How does an antibody grip a surface where exposed methionine and leucine side chains sit among serines, asparagines and bare backbone groups? Burying hydrocarbon is favorable, but every polar group stripped of water needs another partner. This was the problem posed by a largely helical site on an archaeal HPr family phosphocarrier protein.

Target sequence: MERTVTIVPEAGLHARPASKFVQTANEYDAEVTIEKIDGDGGPVNAASMLSVTSLNAAHGDEVRLAAEGDDAEAALDALEEILSTPEAGDDGDDGNDGDGE

Starting antibody Fv: VH: QVQLQQSGPRLVRPSQTLSLTCAISGDSITAGVYGWSWIRQSPSRGLEWLGRTFPFDPRYNDYAVSVKSRITVNPDTSRNQFTLQLNSVTPEDTALYYCAREFEGEESAYGLYIDYWGQGTLVTVSS VL: QSALTQPASVSGSPGQSITISCTGTSSEFGKKNVINWYQQHPDKAPKVLLYEYSKRASGVSSRFSGSKSGNTASLTISGLQAEDQADYHCSSSRLFLPRVFGGGTKLTVL

A model of the two together, with the target as the first chain:
């Protein structure tokens, strides 16, 4: 099961958007990969902070998500929403409130 | 070469807060995508993982259920260190406390492993 | 959450192979969980031997190997040496969830 998504968060897949993306990928049993469209290198593990941050996917880039597993569709829905939604706190709430666990 | 150097009191009275510090040398606490954790060891419980901070996003700190209501792990990036605060201690909190760094290892891996440990601090909780 | 179960002790003679088991439930052995193994000599901090079930950490001898079958991970030490006498701990890890340790296994080299 696959999705093509354009990255909306201004930080791309770095900092807070990357953390939220990877944490969400870890909540599902589905195995999810992400790769840049027309980029070098193959798909990487969406549940790895090292892999996702090393992808260097930026605001405006297109990425391909691929998922396998019983909850693959739910995983892709959640991850697509993260990538398609502007960062929380764009209006001054930076999310450093100590409740991020 | 990364090193973790622990400091803090060795005796704490019941109901007080246990506070320990782990200073990092050889790398920045903000370099890479590391977790920074506290673990304790006692004869009765063996190794017990307590909690972890992710300095790149402290919203995703994790804590062991057994201590979650009493524990805080905080990075101090300006001093290249992180701290443990464990509130309302009892004699059952007497243990050898370690700080540690957690790392994924490889990009294809899931989960984390502990690649560096501090030297250990024996903390006694008693009247 | 279930703890990881290890034998309390194992023993072997120099040159032999021994295996230490680490058994949990689907909670510790989920698709995105991994088992790590740590060696701890007396009065020392633990150090990592294996991560992701079987991958050796930097500088770890090829005498240490690991495997998984169902909800059991195994650490095997081949060519047993006197310096292998130590405590061995397994741990289950999943990113963004609490880590769990096994009870530990004391290895005696006879």
């Amino acid at each position: 099961m696959e999705r093509t998504v354009t990255i909306v968060p201004e930080a791309g897949l770095h900092a807070r958007p990357a953390s939220k993306f990877v944490q969400t990928a870890n909540e599902y049993d589905a195995e999810v990969t992400i790769e840049k469209i027309d980029g070098d290198g193959g798909p990487v593990n969406a549940a790895s902070m090292l892999s996702v941050t090393s992808l260097n996917a930026a605001h405006g880039d297109e990425v391909r998500l691929a998922a396998e597993g019983d909850d693959a569709e739910a995983a892709l829905d959640a991850l697509e929403e993260i990538l398609s939604t502007p960062e929380a706190g764009d209006d001054g709430d930076d999310g450093n409130d100590g409740d991020g666990e | 070469q990364v090193q973790l150097q622990q400091s803090g009191p060795r005796l704490v009275r019941p109901s007080q807060t246990l506070s320990l510090t782990c200073a990092i040398s050889g790398d920045s606490i903000t370099a890479g995508v590391y977790g920074w954790s506290w673990i304790r060891q006692s004869p009765s419980r063996g190794l017990e993982w307590l909690g972890r901070t992710f300095p790149f996003d402290p919203r995703y700190n994790d804590y062991a259920v057994s201590v979650k209501s009493r524990i805080t792990v905080n990075p101090d990036t300006s001093r290249n260190q992180f701290t443990l605060q464990l509130n309302s201690v009892t004699p059952e909190d007497t243990a050898l406390y370690y700080c540690a760094r957690e790392f994924e290892g490889e990009e294809s891996a899931y989960g984390l492993y502990i690649d560096y440990w501090g030297q250990g601090t024996l903390v006694t909780v008693s009247s | 959450q279930s703890a990881l179960t290890q034998p309390a002790s194992v023993s072997g003679s120099p040159g032999q192979s021994i295996t230490i088991s680490c058994t949990g439930t689907s909670s510790e052995f989920g698709k995105k969980n991994v088992i790590n193994w740590y060696q701890q000599h007396p009065d020392k901090a633990p150090k990592v031997l294996l991560y992701e079930y079987s991958k050796r950490a930097s500088g770890v001898s090829s005498r240490f190997s690991g495997s998984k079958s169902g909800n059991t991970a195994s650490l095997t030490i081949s060519g047993l040496q006197a310096e292998d006498q130590a405590d061995y701990h397994c741990s289950s890890s999943r990113l963004f969830l609490p880590r769990v340790f096994g009870g530990g296994t004391k290895l005696t080299v006879l």

All structures and outcomes here came from a predictive model, and binding was never measured. Antibody residues are marked HC (heavy chain) or LC (light chain), and unmarked residues belong to the target. Numbering is sequential along each chain.

The first mutant combined HC p.Glu104Met and LC p.Phe96His. The CDR-H3 glutamate had hydrogen-bonded to Ser48 and the backbone of Met49 and Leu50, while the CDR-L3 phenylalanine had rested against Val22 and Gln23. Predicted affinity decreased sharply. The model could not place the antibody reliably. Losing the carboxylate's hydrogen bonds was a plausible cause, although the more polar histidine may also have mattered.

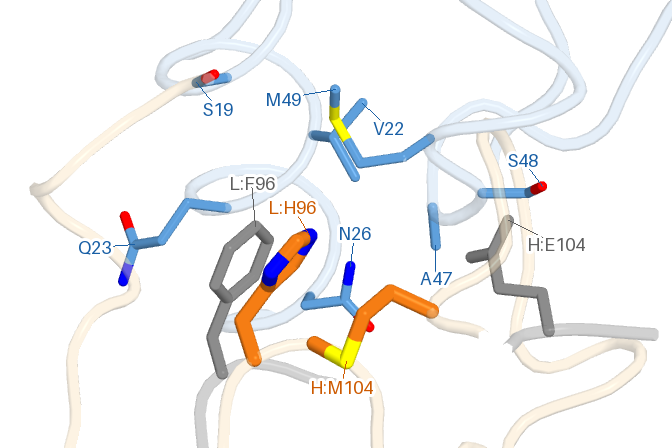
HC p.Glu104Met and LC p.Phe96His are overlaid on the earlier pose near Val22, Gln23, Ser48 and Met49, with old side chains gray, new ones orange and target residues blue. Only one of the repeated predictions is pictured each time, with dashes for its possible hydrogen bonds; the text follows the consensus of the predictions, so the two can differ.

HC p.Tyr60Ala shortened a CDR-H2 residue lying against Ser19 and Gln23, and its companion, HC p.Ala109Gly, trimmed a CDR-H3 residue that had grazed Asn45 and Ser48. Together they were predicted to boost binding, and this mutant became the current lead. Both new residues made only faint contact, but HC Phe103 now reached Leu50 and HC Asp57 reached Arg16, while HC Tyr110 lost its packing. Glycine may have let the loop resettle, though neither mutation was tested alone.

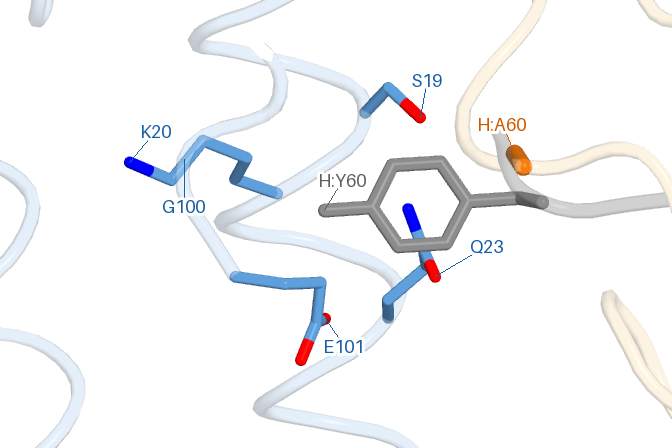
HC p.Tyr60Ala is shown beside Ser19, Lys20 and Gln23.

Next came HC p.Glu104Ile, at the glutamate bonded to Ser48, Met49 and Leu50, and LC p.Lys32Leu, at a CDR-L1 lysine bonded to the backbone of Ala25, Tyr28 and Ala30. By the model, this mutant was far less likely to bind. No dependable complex emerged, probably because hydrocarbon side chains cannot supply either set of hydrogen bonds.

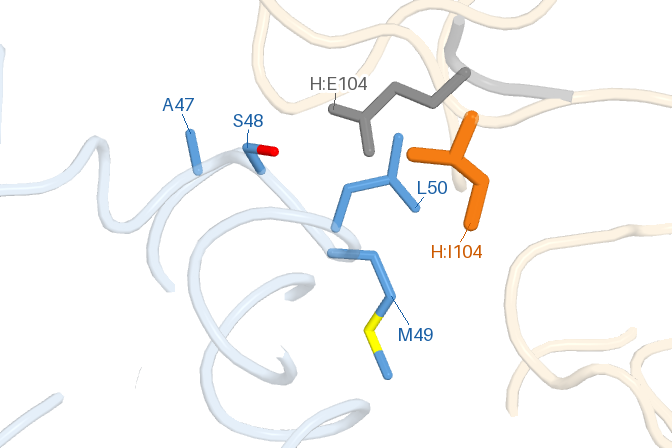
HC p.Glu104Ile is overlaid on the earlier pose beside Ser48, Met49 and Leu50.

In CDR-L3, LC p.Arg94Gln and LC p.Leu95Glu replaced an arginine bonded to the Asn26 backbone and a leucine nestled against that same residue. A large decrease in predicted affinity followed, and the binding geometry became uncertain. Glutamine may have been too short, or glutamate costly to bury.

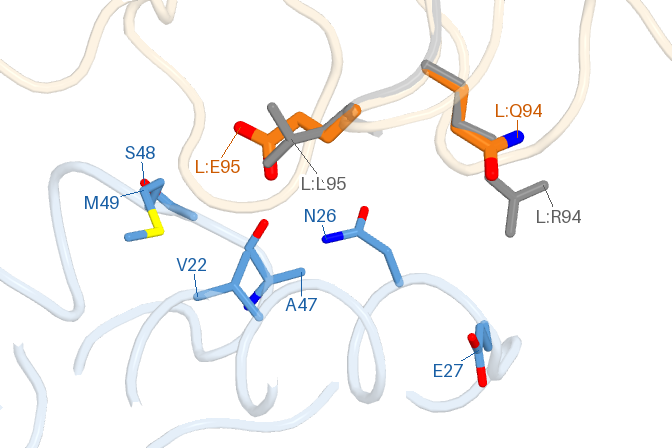
LC p.Arg94Gln and LC p.Leu95Glu are superimposed on the earlier pose near Val22, Asn26 and Glu27.

HC p.Phe56Tyr added a hydroxyl to a CDR-H2 ring touching Ser19 and Met49. Predicted affinity increased, and the mutation joined the current lead. Tyrosine kept both contacts without forming a target hydrogen bond of its own. The benefit may have been indirect: HC Tyr110 regained Ala47, and a backbone bond to Asn45 shifted from HC Ser108 to HC Gly109.

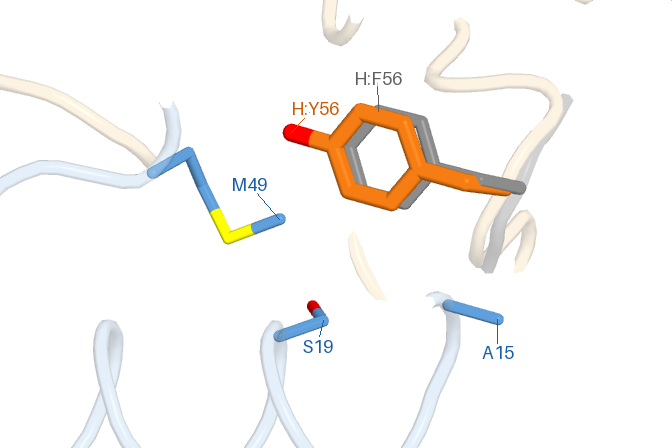
HC p.Phe56Tyr appears with Ala15, Ser19 and Met49.

The reversal, HC p.Tyr56Phe, altered that ring beside Ser19 and Met49 and came with LC p.Asn33Thr, at a CDR-L1 position lacking stable target contact. The pair was predicted to diminish binding greatly. Phenylalanine retained only Met49, threonine found no partner, and HC Glu107 lost contacts with Leu50 and Ser51. Removing the hydroxyl probably contributed, but threonine may also have disturbed its loop.

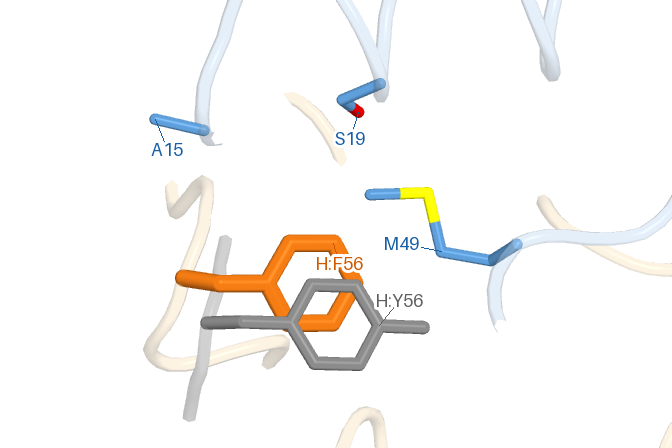
HC p.Tyr56Phe is drawn near Ala15, Ser19 and Met49.

HC p.Tyr56Gln removed the ring from Ser19 and Met49 altogether. Predicted affinity fell steeply. Glutamine merely brushed Ala15 and Arg16, suggesting that a flexible amide was a poor substitute for an aromatic face against methionine.

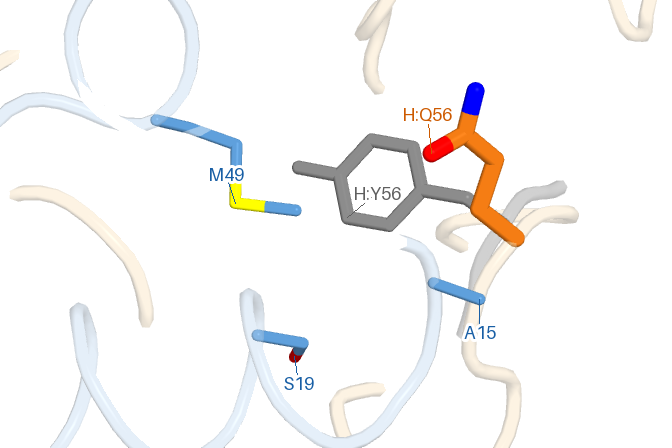
Ala15, Ser19 and Met49 are shown with HC p.Tyr56Gln.

In CDR-H1, HC p.Val33Phe enlarged a valine seated against Met49, Leu50 and Thr53. The model judged binding much less likely. Phenylalanine kept Met49 and Thr53 but lost Leu50, and HC Arg59 parted from Arg16. The ring was probably too bulky for this hydrophobic spot.

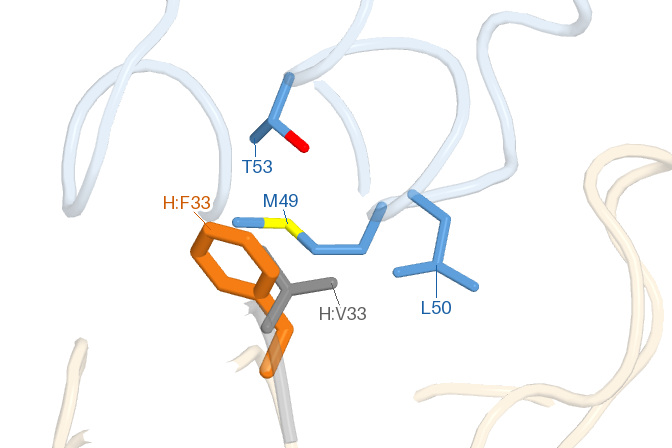
HC p.Val33Phe appears beside Met49, Leu50 and Thr53.

HC p.Tyr110Pro and LC p.Arg94Tyr replaced a CDR-H3 ring covering Asn45 and Ala47 and the arginine bonded to Asn26. Predicted affinity decreased markedly. Proline scarcely reached the target, the new tyrosine touched Asn26 without the hydrogen bond, and LC Lys32 lost its bond to Ala30. Either reduced packing or missing hydrogen bonds could have been responsible.

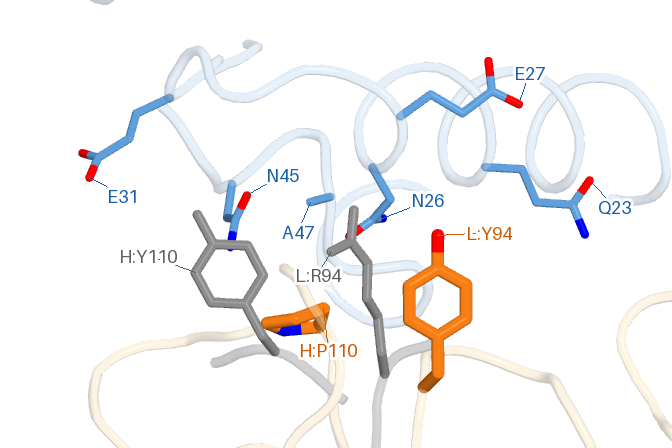
HC p.Tyr110Pro and LC p.Arg94Tyr are drawn with Asn26, Asn45 and Ala47.

HC p.Glu104Asp and LC p.Arg94Lys preserved the charges facing the Ser48 to Leu50 stretch and Asn26, respectively. They were predicted to diminish binding, though less severely than earlier mutants involving these positions. Both replacements kept their hydrogen-bond partners, but LC Phe96 lost a contact with Met49. Shorter side chains may have maintained those bonds at the expense of nearby packing.

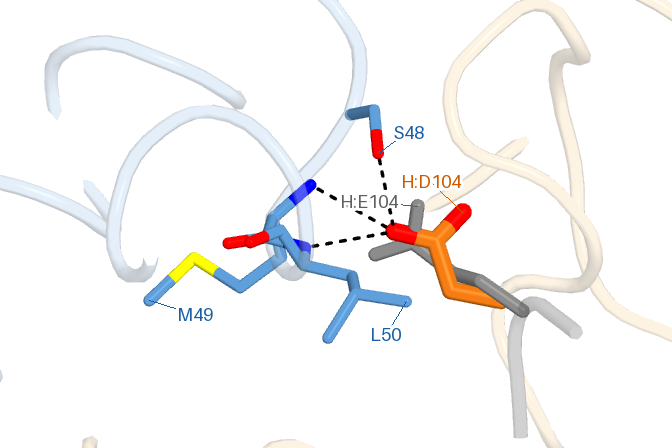
HC p.Glu104Asp is shown with Ser48, Met49 and Leu50.

HC p.Arg59Asp reversed the charge of a CDR-H2 arginine lying against the likewise positive Arg16, while LC p.Leu95Met changed a leucine by then only skimming Val22, Asn26, Ala47 and Met49. This mutant was less likely to bind, by the model. Aspartate formed no lasting contact, let alone a salt bridge. Methionine settled against Asn26, and LC Phe96 again left Met49. The arginine's packing may have outweighed its repulsion, although the second mutation clouded that inference.

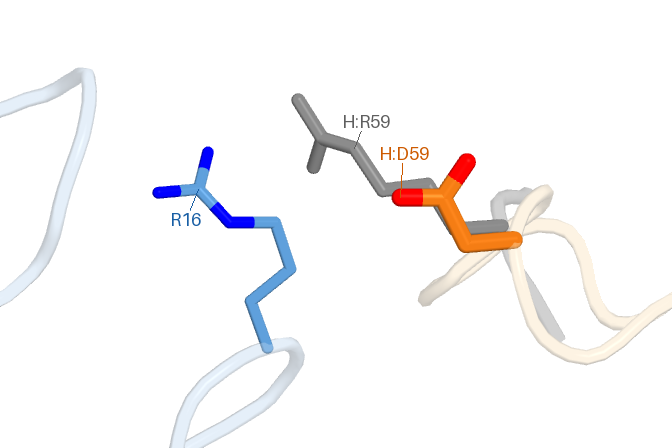
HC p.Arg59Asp appears with Arg16.

HC p.Ala60Tyr and HC p.Ser108Gly changed two loosely engaged residues, the alanine near Ser19 and Gln23 and the CDR-H3 serine near Asn45 and Ser51. Predicted affinity increased, and both entered the current lead. The restored tyrosine covered Ser19 and Gln23, and HC Gly108 took over the backbone bond to Asn45, although HC Glu107 lost contacts. Ring packing, loop freedom or both may have helped, so the earlier gain need not have come from removing this tyrosine.

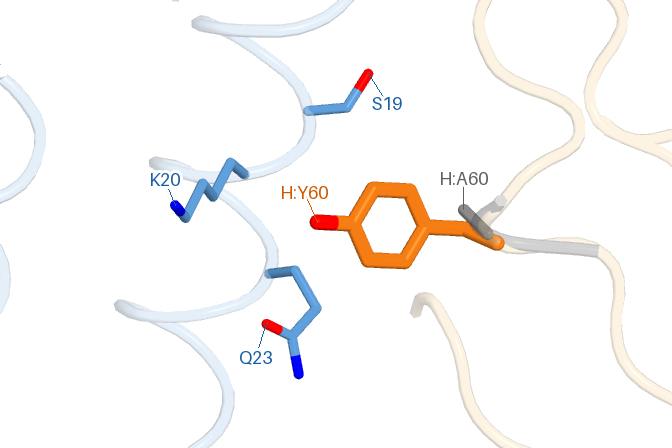
HC p.Ala60Tyr is drawn beside Ser19, Lys20 and Gln23.

LC p.Arg94Thr changed only the arginine bonded to the Asn26 backbone. It was predicted to diminish binding drastically. Threonine made no persistent contact, and LC Phe96 lost Met49. This single mutation gave the clearest evidence that the position favored a long hydrogen-bond donor.

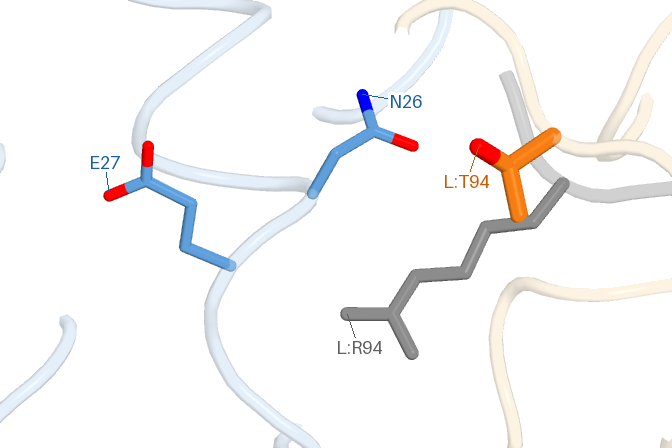
LC p.Arg94Thr is shown near Asn26 and Glu27.

LC p.Leu97Gly removed a CDR-L3 side chain with no regular target partner. Predicted affinity was essentially unchanged, and the current lead stayed. Glycine also remained clear of the target, which probably explained the tolerance.

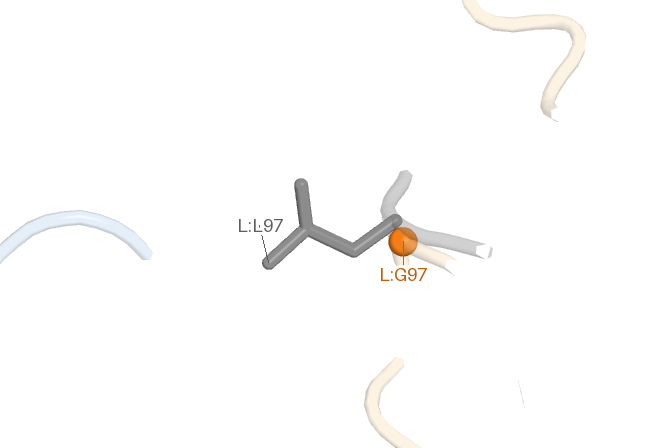
LC p.Leu97Gly is shown with no target residue near enough to draw.

HC p.Tyr56Phe, at the ring now touching only Met49, was paired with HC p.Glu106Pro, at a CDR-H3 residue grazing Leu50. The model found binding about equally likely, and neither mutation was kept. Both replacements preserved those contacts, and HC Gly108 gained a backbone bond to Ser48. The contacts did not settle why phenylalanine was tolerated this time.

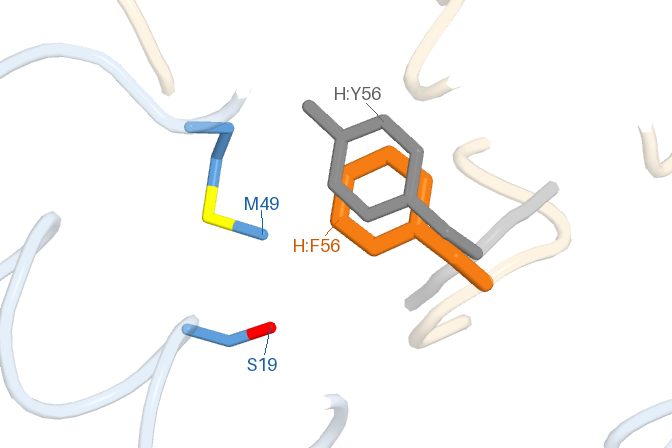
HC p.Tyr56Phe appears alongside Ser19 and Met49.

The best design overall was the twelfth mutant, with far higher predicted affinity than the start and a confidently modelled interface. It differed from the start by HC p.Phe56Tyr, HC p.Ser108Gly and HC p.Ala109Gly.

Final antibody Fv: VH: QVQLQQSGPRLVRPSQTLSLTCAISGDSITAGVYGWSWIRQSPSRGLEWLGRTFPYDPRYNDYAVSVKSRITVNPDTSRNQFTLQLNSVTPEDTALYYCAREFEGEEGGYGLYIDYWGQGTLVTVSS VL: QSALTQPASVSGSPGQSITISCTGTSSEFGKKNVINWYQQHPDKAPKVLLYEYSKRASGVSSRFSGSKSGNTASLTISGLQAEDQADYHCSSSRLFLPRVFGGGTKLTVL

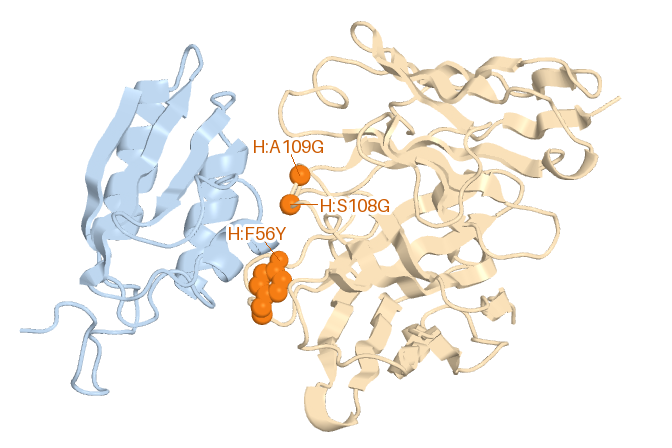
The whole final complex is shown with the target pale blue, the antibody pale orange and side chains differing from the start as orange spheres.

Overall, the predictions favored long, charged side chains bonded to the target's backbone: HC Glu104 at Met49 and Leu50, LC Arg94 at Asn26, and LC Lys32 at Ala25, Tyr28 and Ala30. Of these, only the arginine was mutated alone. Around Met49 they favored compact HC Val33 and an aromatic at HC position 56, preferably tyrosine. HC Tyr60, HC Tyr110 and LC Phe96 supplied further packing, and glycines at HC positions 108 and 109 accompanied gains, though always with another mutation.

The changes to avoid, by the model, were shortening or neutralizing the backbone-binding residues, putting a bulky ring at HC position 33, and giving up the ring at HC position 56. Nor did the predictions support assuming that an acid placed opposite Arg16 would pair with it.